Target, an integron protein from Lysobacter: MASKIATWMAVVALSTLPSLLPAQSRRSVSVGGSVEADACGAVGKVKGLKARGALAVRSGPGRTFASVDELRNGQVVYVCDASKDGTWLGVVYARGNENGGVTSPIAKKQPYSGNCKQGWVHLGWVEIVAG

Starting binder: NSSEKIIKYLKKLLKQAKKIAAALAGAGDGDAARRLRRRFRRFRRFLLFLFNKLIDNNPPISDEIEKLKKELLKIEDDD

Co-folded model of the target and the binder:
């Protein structure tokens, strides 16, 4: 009578591996592209979150990008960019009233490199206004 | 559904653009009017950018977004 060899060790080995899902690379927010218009085209107001809720600011345009900051209802951001699918907004923001150099023209469209914070937020929580 | 939410979101933006354009039609040529006109040109350019992204990447609703974009393009900013 031949004994059947159990192969359960391969299943156990797979279940013990750490699940390391790589975060996508950071995607900078693009600003500028006009010698006459401000480097960011609009202002956004965070709205529609639950009480004490937070809006993730992500390192790139998508839920697979790492969350790097949080915003609350009523916070204001400069809206400068949009994702390829148009549903993520590239924003520049500060605590307080700093504008990060985006309320004046930047002739060449370029990655944001100023002193303010930047990141990506879903448009569903942002009321875009002219400013 | 998400398509319906996108269309509603864009309609709100277009309505805001039309309100600003109406205010500019009644404005003079002083410093405040020039600032509002500059702000509006910036805003309208960003909206066109956003509309184009959504058109290119949402085929089921691209025709409806194109109709809204045509309304946005009809708003003149060269006063």
């Amino acid at each position: 009578m031949a004994s059947k060899i159990a192969t359960w060790m391969a299943v156990v080995a797979l279940s013990t591996l750490p699940s390391l899902l790589p975060a996508q690379s950071r995607r900078s927010v693009s600003v500028g592209g006009s010698v006459e218009a401000d480097a960011c085209g609009a202002v956004g107001k965070v709205k529609g979150l639950k009480a004490r809720g937070a809006l993730a600011v992500r390192s790139g345009p998508g839920r697979t990008f790492a969350s790097v900051d949080e915003l609350r209802n009523g916070q204001v951001v400069y809206v400068c960019d949009a994702s390829k699918d148009g549903t993520w907004l590239g924003v520049v923001y500060a605590r307080g009233n700093e504008n990060g150099g985006v309320t004046s023209p930047i002739a060449k469209k370029q990655p944001y490199s100023g002193n303010c914070k930047q990141g990506w937020v879903h448009l569903g929580w942002v009321e875009i206004v002219a400013g | 559904n998400s398509s319906e939410k996108i269309i509603k979101y864009l309609k709100k933006l277009l309505k805001q653009a039309k309100k600003i354009a109406a205010a500019l039609a009644g404005a003079g040529d002083g410093d405040a009017a020039r600032r509002l006109r500059r702000r509006f040109r910036r805003f309208r350019r960003f909206l066109l950018f956003l509309f184009n992204k959504l058109i290119d990447n949402n085929p089921p609703i691209s025709d409806e977004i194109e109709k809204l974009k045509k309304e946005l393009l009809k708003i003149e900013d060269d006063d």

Every structure and binding outcome here comes from computation, and nothing has been measured.

Is the R42Y/F46H/L54H/N57W variant a stronger or weaker binder than its parent, the starting design?

Prediction: Much weaker. All four sites lie on the binder's second helix. In the parent, R42 forms a salt bridge with target D38, F46 packs against target G41, V79 and D81, L54 rests on target G86, and N57 hydrogen-bonds to the backbone of target K84. Tyrosine gives up the charge and histidine is more polar than what it replaces, but the variant cannot be placed reliably, so the cause is uncertain. The parent changes only when a variant beats it, so it stays.

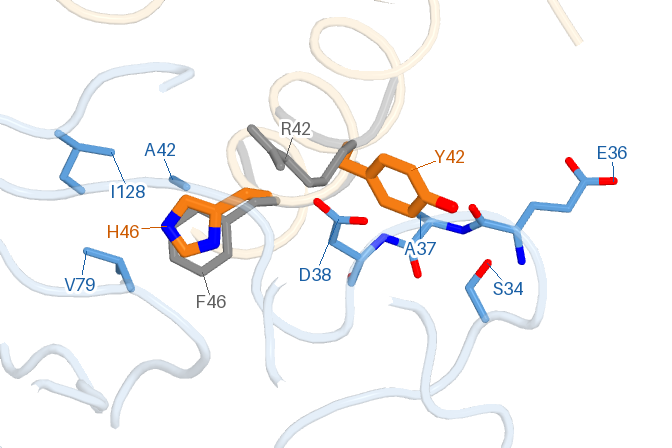
R42Y and F46H, overlaid on the parent's pose near target D38, A42 and V79, with old side chains gray, new ones orange and target residues blue. Here and below, any dashes link polar atoms that lie close in one sampled model; a bond that most other predictions lack is treated as absent in the text.

What do Y9F and L13A do to the strength of the complex?

Prediction: They strengthen it. On the first helix, F9 gives up tyrosine's hydrogen bond to the backbone of target V126, keeps target L123 and I128, and adds target L89. A13 still touches target I128. A plain aromatic ring beside a small neighbor may fit this hydrophobic patch better, and binder K5, I6 and K12 also gain contacts, although Q16 loses its hydrogen bonds. This variant becomes the parent.

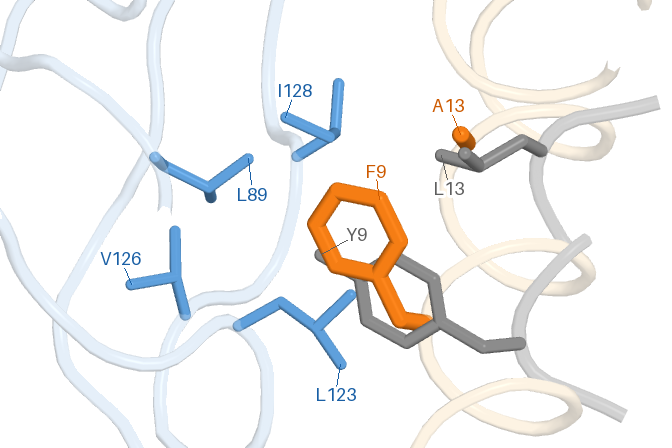
Y9F and L13A beside target L89, L123, V126 and I128.

Is binding lost with A13K, R38Q, K53E and L54E?

Prediction: Yes, it declines sharply, and no dependable pose emerges. Charges replace A13, which lies against target I128, and L54, which lies against target G86 and L123. K53E also puts an acid near target D85, while R38 was only grazing the target. Burying charge and pairing like charges are both plausible costs.

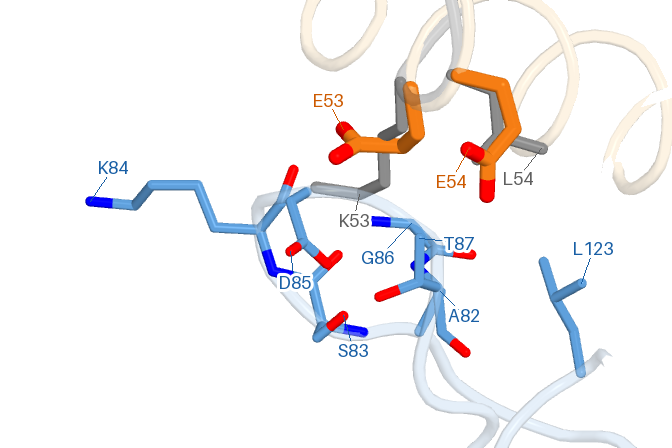
K53E and L54E, overlaid on the parent's pose near target D85, G86 and L123.

Assume K5F, F9M, R38G and K53E are introduced. Is binding predicted to drop?

Prediction: Yes, steeply. K5 packs against target G124 and W125, whereas F5 only brushes G124. M9 keeps target L123 and I128 but misses L89, perhaps for lack of a broad ring. G38 makes no lasting contact, and E53 loses lysine's packing on target A82 and G86.

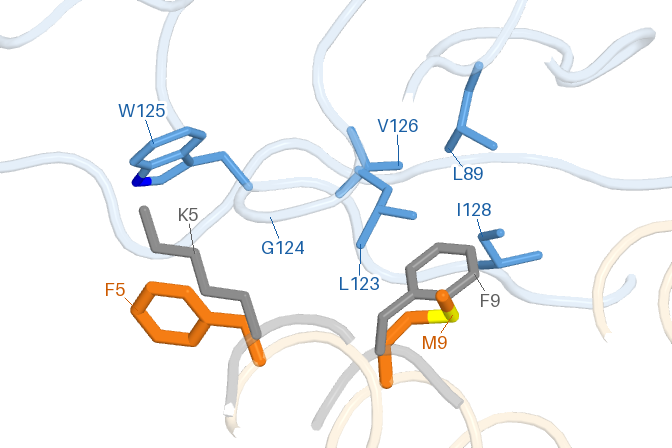
F9M and K5F near target L89, L123, G124, W125 and I128.

Is the I6E/R38M/F43W/F46Y variant a stronger or weaker binder than the parent?

Prediction: Much weaker, with no trustworthy pose. In the parent, I6 packs on target T87 and L123, F43 on target A42, I128, A130 and G131, and F46 on target G41, A42, V79 and C80. R38 is peripheral. A charge at position 6 and larger, more polar rings at 43 and 46 may fit these largely nonpolar surfaces poorly.

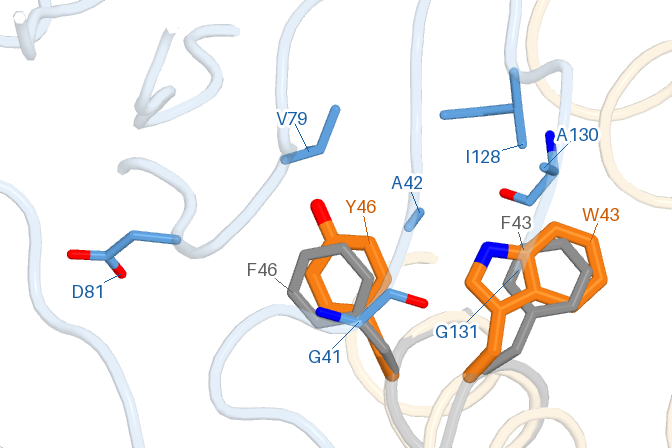
F46Y and F43W, overlaid on the parent's pose near target A42, V79, I128 and A130.

What do I20M, R39K, L50W and L54I do to the strength of the complex?

Prediction: They weaken it. L50 only grazes the target, while W50 spreads over target V79, D81, A82, G86 and L89 and hydrogen-bonds to the G86 backbone. However, K39 keeps the salt bridge to target D38 without arginine's bond to target G131, and I54 loses target L123. M20 remains marginal. Binder R42, F43 and F46 also shed contacts, so the larger ring may come at its neighbors' expense.

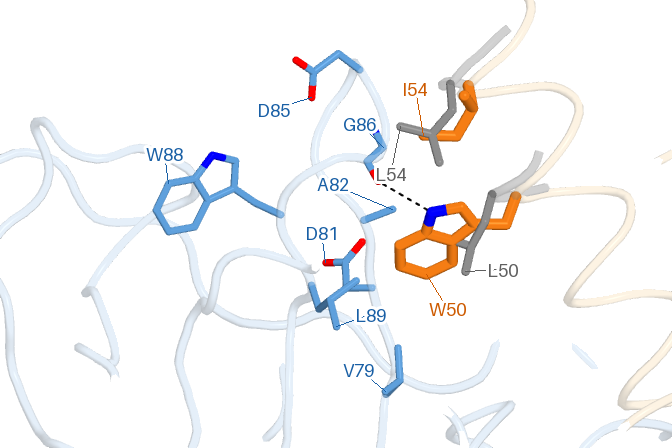
L50W and L54I near target V79, D81, A82, G86 and L89.

Is binding lost with K12P, R39Y, K53R and L54F?

Prediction: Yes, it falls greatly. P12 still touches target E127, but proline tends to distort a helix, and binder I6 and Q16 both lose packing. Y39 forfeits the salt bridge to target D38 and the hydrogen bond to target G131. R53 gains a bond to the backbone of target S83 and F54 adds target T87, evidently without compensating.

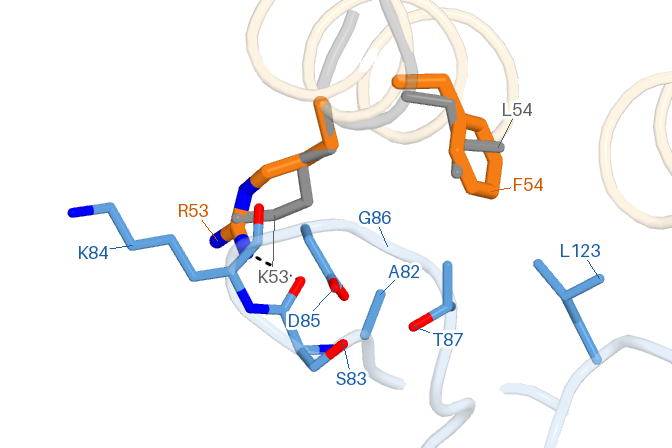
K53R and L54F along target A82 to T87 and L123.

Assume R38K, F43L, F46L and N57L are introduced. Is binding predicted to drop?

Prediction: Yes, by a wide margin, and the pose becomes uncertain. Leucine is hydrophobic but may not cover the surface around target A42, V79 and I128 as the two phenylalanines do. L57 also cannot reproduce asparagine's side-chain hydrogen bond to target K84. R38K is a mild change at the edge.

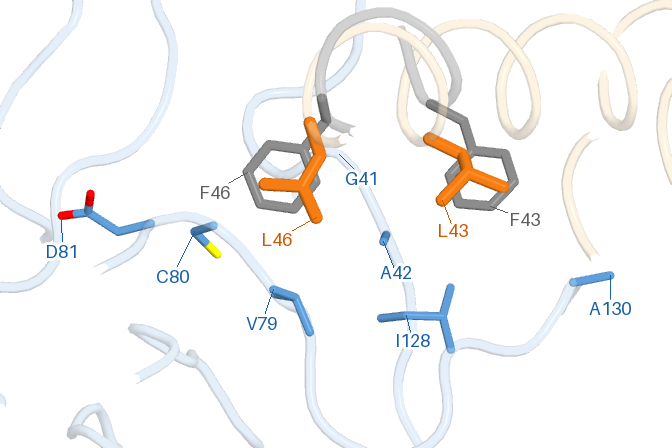
F46L and F43L near target G41, A42, V79 and I128.

Is the A13G/R39A/F43H/L54I variant a stronger or weaker binder than the parent?

Prediction: Far weaker. G13 hardly reaches target I128, A39 loses the polar links to target D38 and G131, and I54 leaves target L123. H43 keeps only target I128 from phenylalanine's footprint, suggesting that a smaller, polar ring underfills the site.

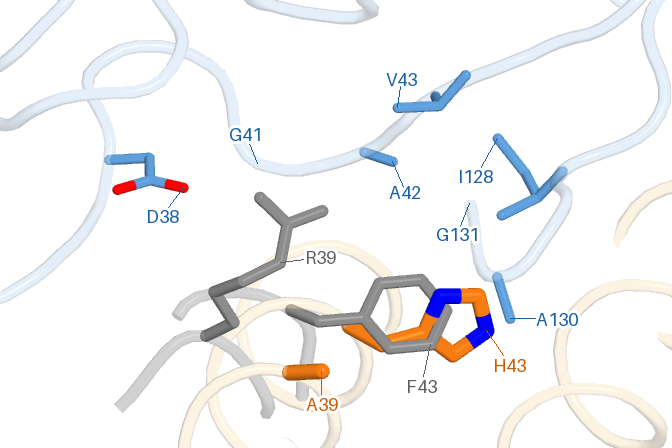
F43H and R39A near target D38, A42, I128, A130 and G131.

What do F9L, K12N, F49V and K53R do to the strength of the complex?

Prediction: They weaken it. L9, like methionine earlier, fails to reach target L89. N12 only skims target E127, and V49 loses phenylalanine's contact with target A82. R53 adds hydrogen bonds to the backbone of target A82 and S83, but the lost packing appears to matter more.

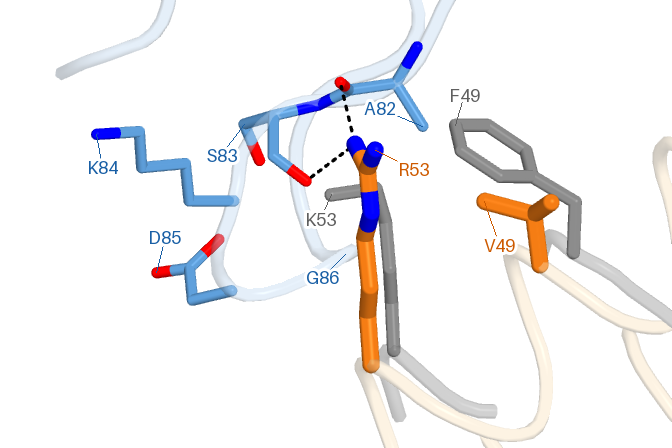
K53R and F49V beside target A82, S83 and K84.

Is binding lost with F9Y and F46L?

Prediction: Yes, it declines severely, leaving no reliable pose. Y9 returns a hydroxyl to the patch of target L89, L123 and I128, and L46 removes the ring from target G41, A42, V79 and C80. Since the starting design docks with Y9, suspicion falls on F46L, though it is not tested alone.

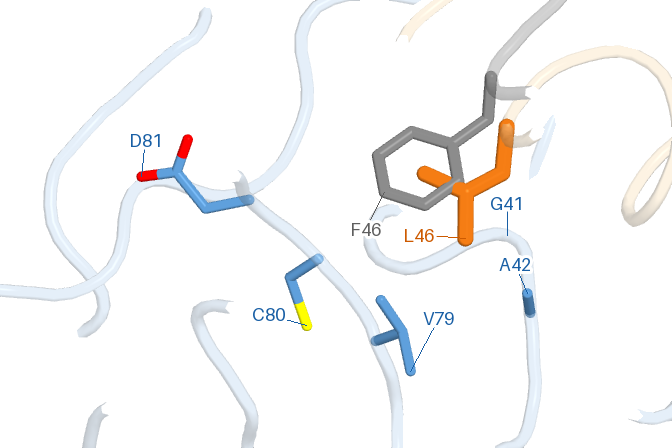
F46L near target G41, A42, V79 and C80.

Assume K12D, R39A, F43Y and F46V are introduced. Is binding predicted to drop?

Prediction: Yes, heavily. D12 leaves target E127, possibly through charge repulsion, and A39 again loses target D38 and G131. Y43 gains a hydrogen bond to the backbone of target I128 but leaves target A42 and G131. V46 seems too short, keeping target G41 and A42 without V79 or C80.

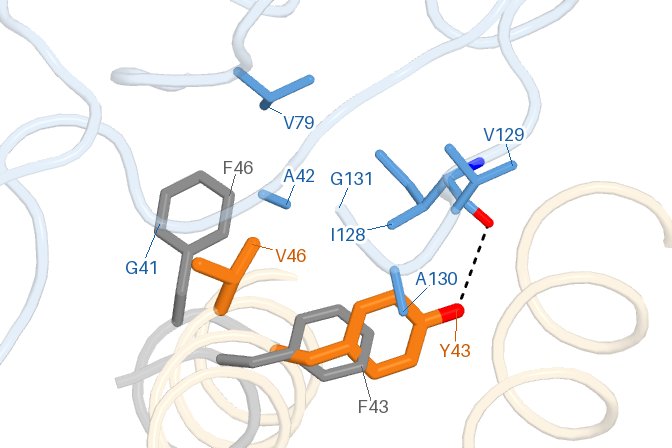
F43Y and F46V near target G41, A42, V79 and I128.

Is the I6A/A13G/R42K/F46L variant a stronger or weaker binder than the parent?

Prediction: Much weaker. A6 and G13 scarcely touch target L123 and I128, which their predecessors pack against. K42 trades backbone hydrogen bonds with target D38 and A39 for one with target G32, and L46 loses target C80. Thinner packing on both helices is a likely cause.

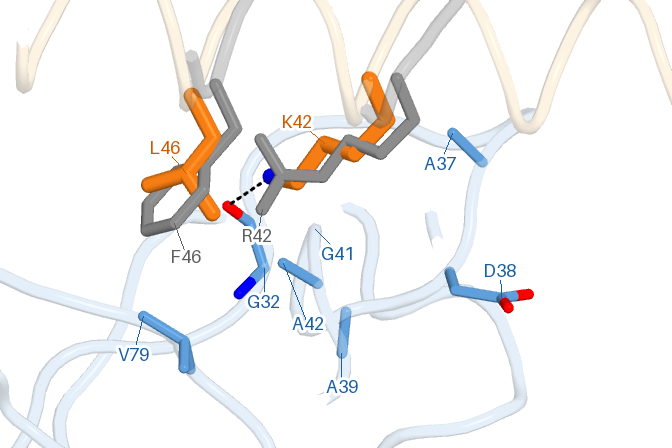
R42K and F46L near target G32, D38, A42 and V79.

What do S2L, K12S, Q16V and L54N do to the strength of the complex?

Prediction: They strengthen it. L2 reaches target H122 and W125, where serine had no steady contact. S12 keeps target E127 and adds a hydrogen bond to the backbone of target I128, while V16 extends glutamine's packing on target I128 and V129 to A130. N54 swaps packing for a hydrogen bond to the backbone of target G86. Compact side chains may let the first helix settle along the target strand, though no single substitution can be credited. This variant becomes the parent.

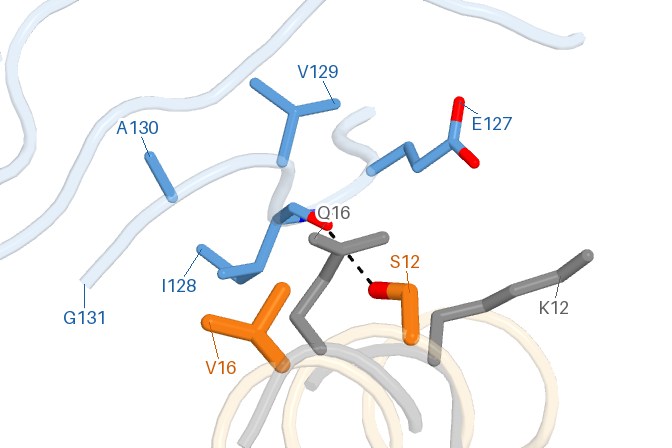
Q16V and K12S along target E127 to G131.

Is binding lost with K5D and L50I?

Prediction: Yes, it drops markedly. K5 now hydrogen-bonds to the backbone of target G48 and packs on target G124 and W125. The short, acidic D5 keeps only G124. I50 moves from target G86 and L89 to A82, and binder L2 loses its contacts.

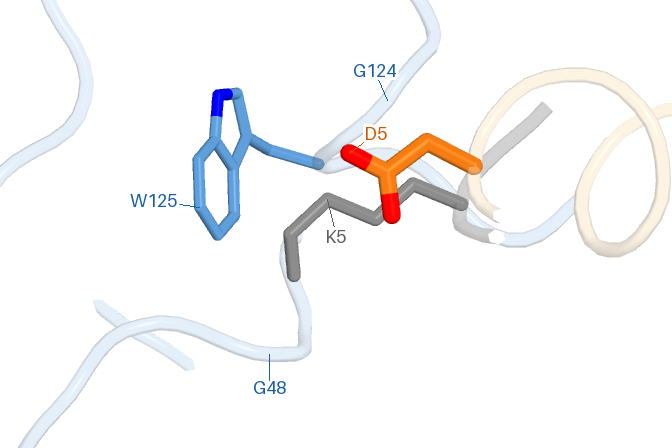
K5D near target G48, G124 and W125.

Assume R39K and N58F are introduced. Is binding predicted to drop?

Prediction: Yes, sharply. R39 packs on target A37 in this parent, and K39 has no stable partner. F58, in a binder loop, makes a new contact with target T87. Farther away, binder L2 loses its packing and K5 its hydrogen bond. The local changes alone hardly explain so large a drop.

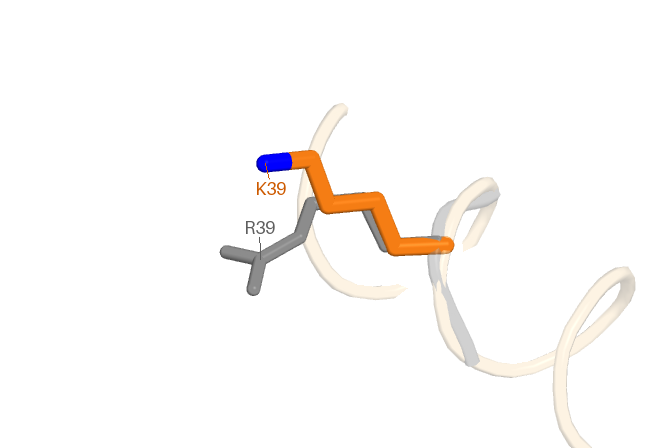
R39K, with the parent overlaid on the variant's pose and no target residue near enough to draw.

Is the K5F/R42I/L50F/N57Y variant a stronger or weaker binder than the parent?

Prediction: Far weaker. I42 falls out of contact, losing arginine's hydrogen bonds to the backbone of target G32 and D38. F5 loses target G48 and W125, F50 trades target G86 for A82, and Y57 packs on target K84 and D85 without asparagine's bond to D85. Hydrophobic bulk seems a poor replacement for these backbone links.

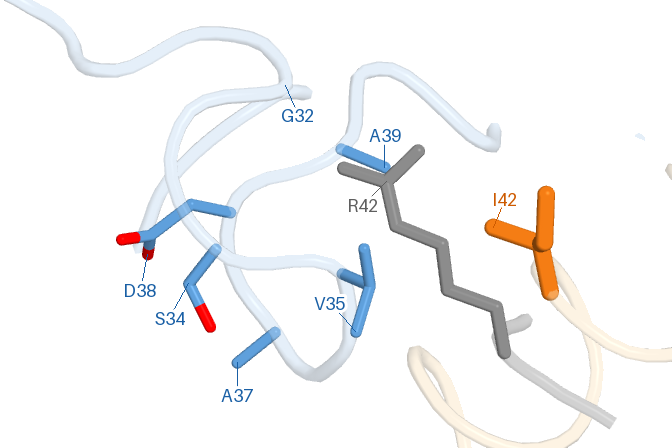
R42I near target G32, S34, A37 and D38.

What do K5E and R38K do to the strength of the complex?

Prediction: They weaken it. E5 forms a salt bridge with target K47 but loses target G48 and W125. K38 still touches target E36 but lacks the salt bridge that R38 makes in this parent. The new charge pair apparently does not repay these losses.

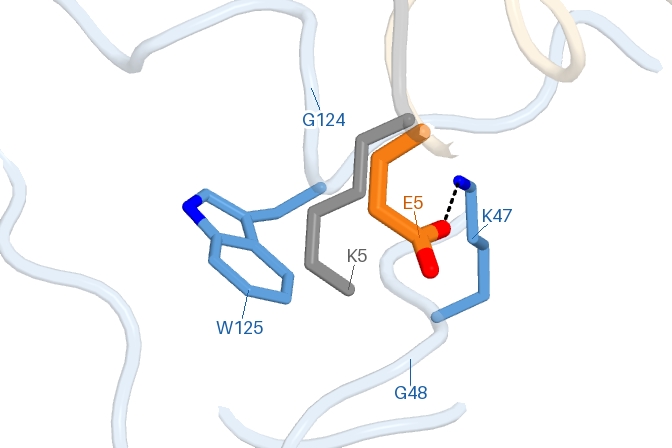
K5E near target K47, G48, G124 and W125.

Is binding lost with N58F and K74E?

Prediction: No, it is roughly preserved, and the parent stays. F58 again touches target T87, while position 74, on the third helix, stays clear of the target with either charge. Binder L2 loses its contacts at no evident net cost, so they may be dispensable. The result also points toward R39K as the likelier cause of the drop in the R39K/N58F variant.

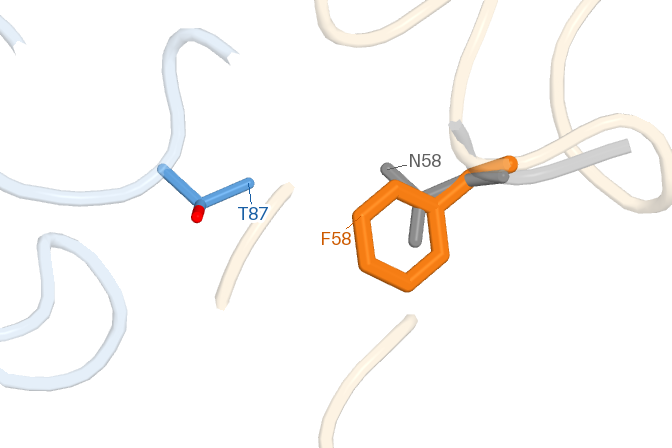
N58F beside target T87.

The best design overall carries S2L, Y9F, K12S, L13A, Q16V and L54N. It has a confidently modelled interface and is predicted to bind far better than the starting design.

Final binder: NLSEKIIKFLKSALKVAKKIAAALAGAGDGDAARRLRRRFRRFRRFLLFLFNKNIDNNPPISDEIEKLKKELLKIEDDD

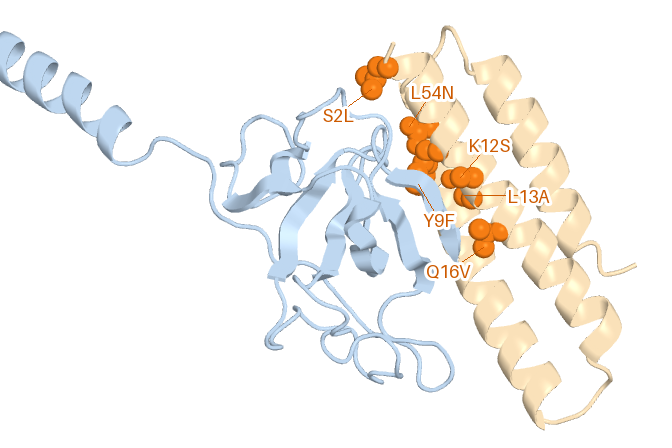
The final complex, with the target pale blue, the binder pale orange and side chains that differ from the start as orange spheres.

What does this target want from a binder?

The predictions favor a hydrophobic center spread across two helices, though the evidence comes from combined substitutions. Binder F9 covers target L89, L123, V126 and I128, with I6 alongside. F43 lies on target A42 and I128, and F46 on target V79, D81 and A82. Phenylalanine is favored at all three aromatic sites, with F49 and L50 extending the packing. Compact S12, A13 and V16 suit the target strand from E127 to A130.

Around this center, the predictions favor side chains that can hydrogen-bond to the target's backbone: K5 to target G48, R42 to target G32 and D38, N54 to target G86 and N57 to target D85. Arginines at binder positions 38 and 39 suit the acidic loop around target E36.

They disfavor replacing the central phenylalanines, putting glycine or proline in the first helix, placing charges against hydrophobic patches, and introducing acids at binder positions 5, 12 or 53. An added contact is a poor guide by itself, since many variants that gain one lose others and are predicted to bind more weakly.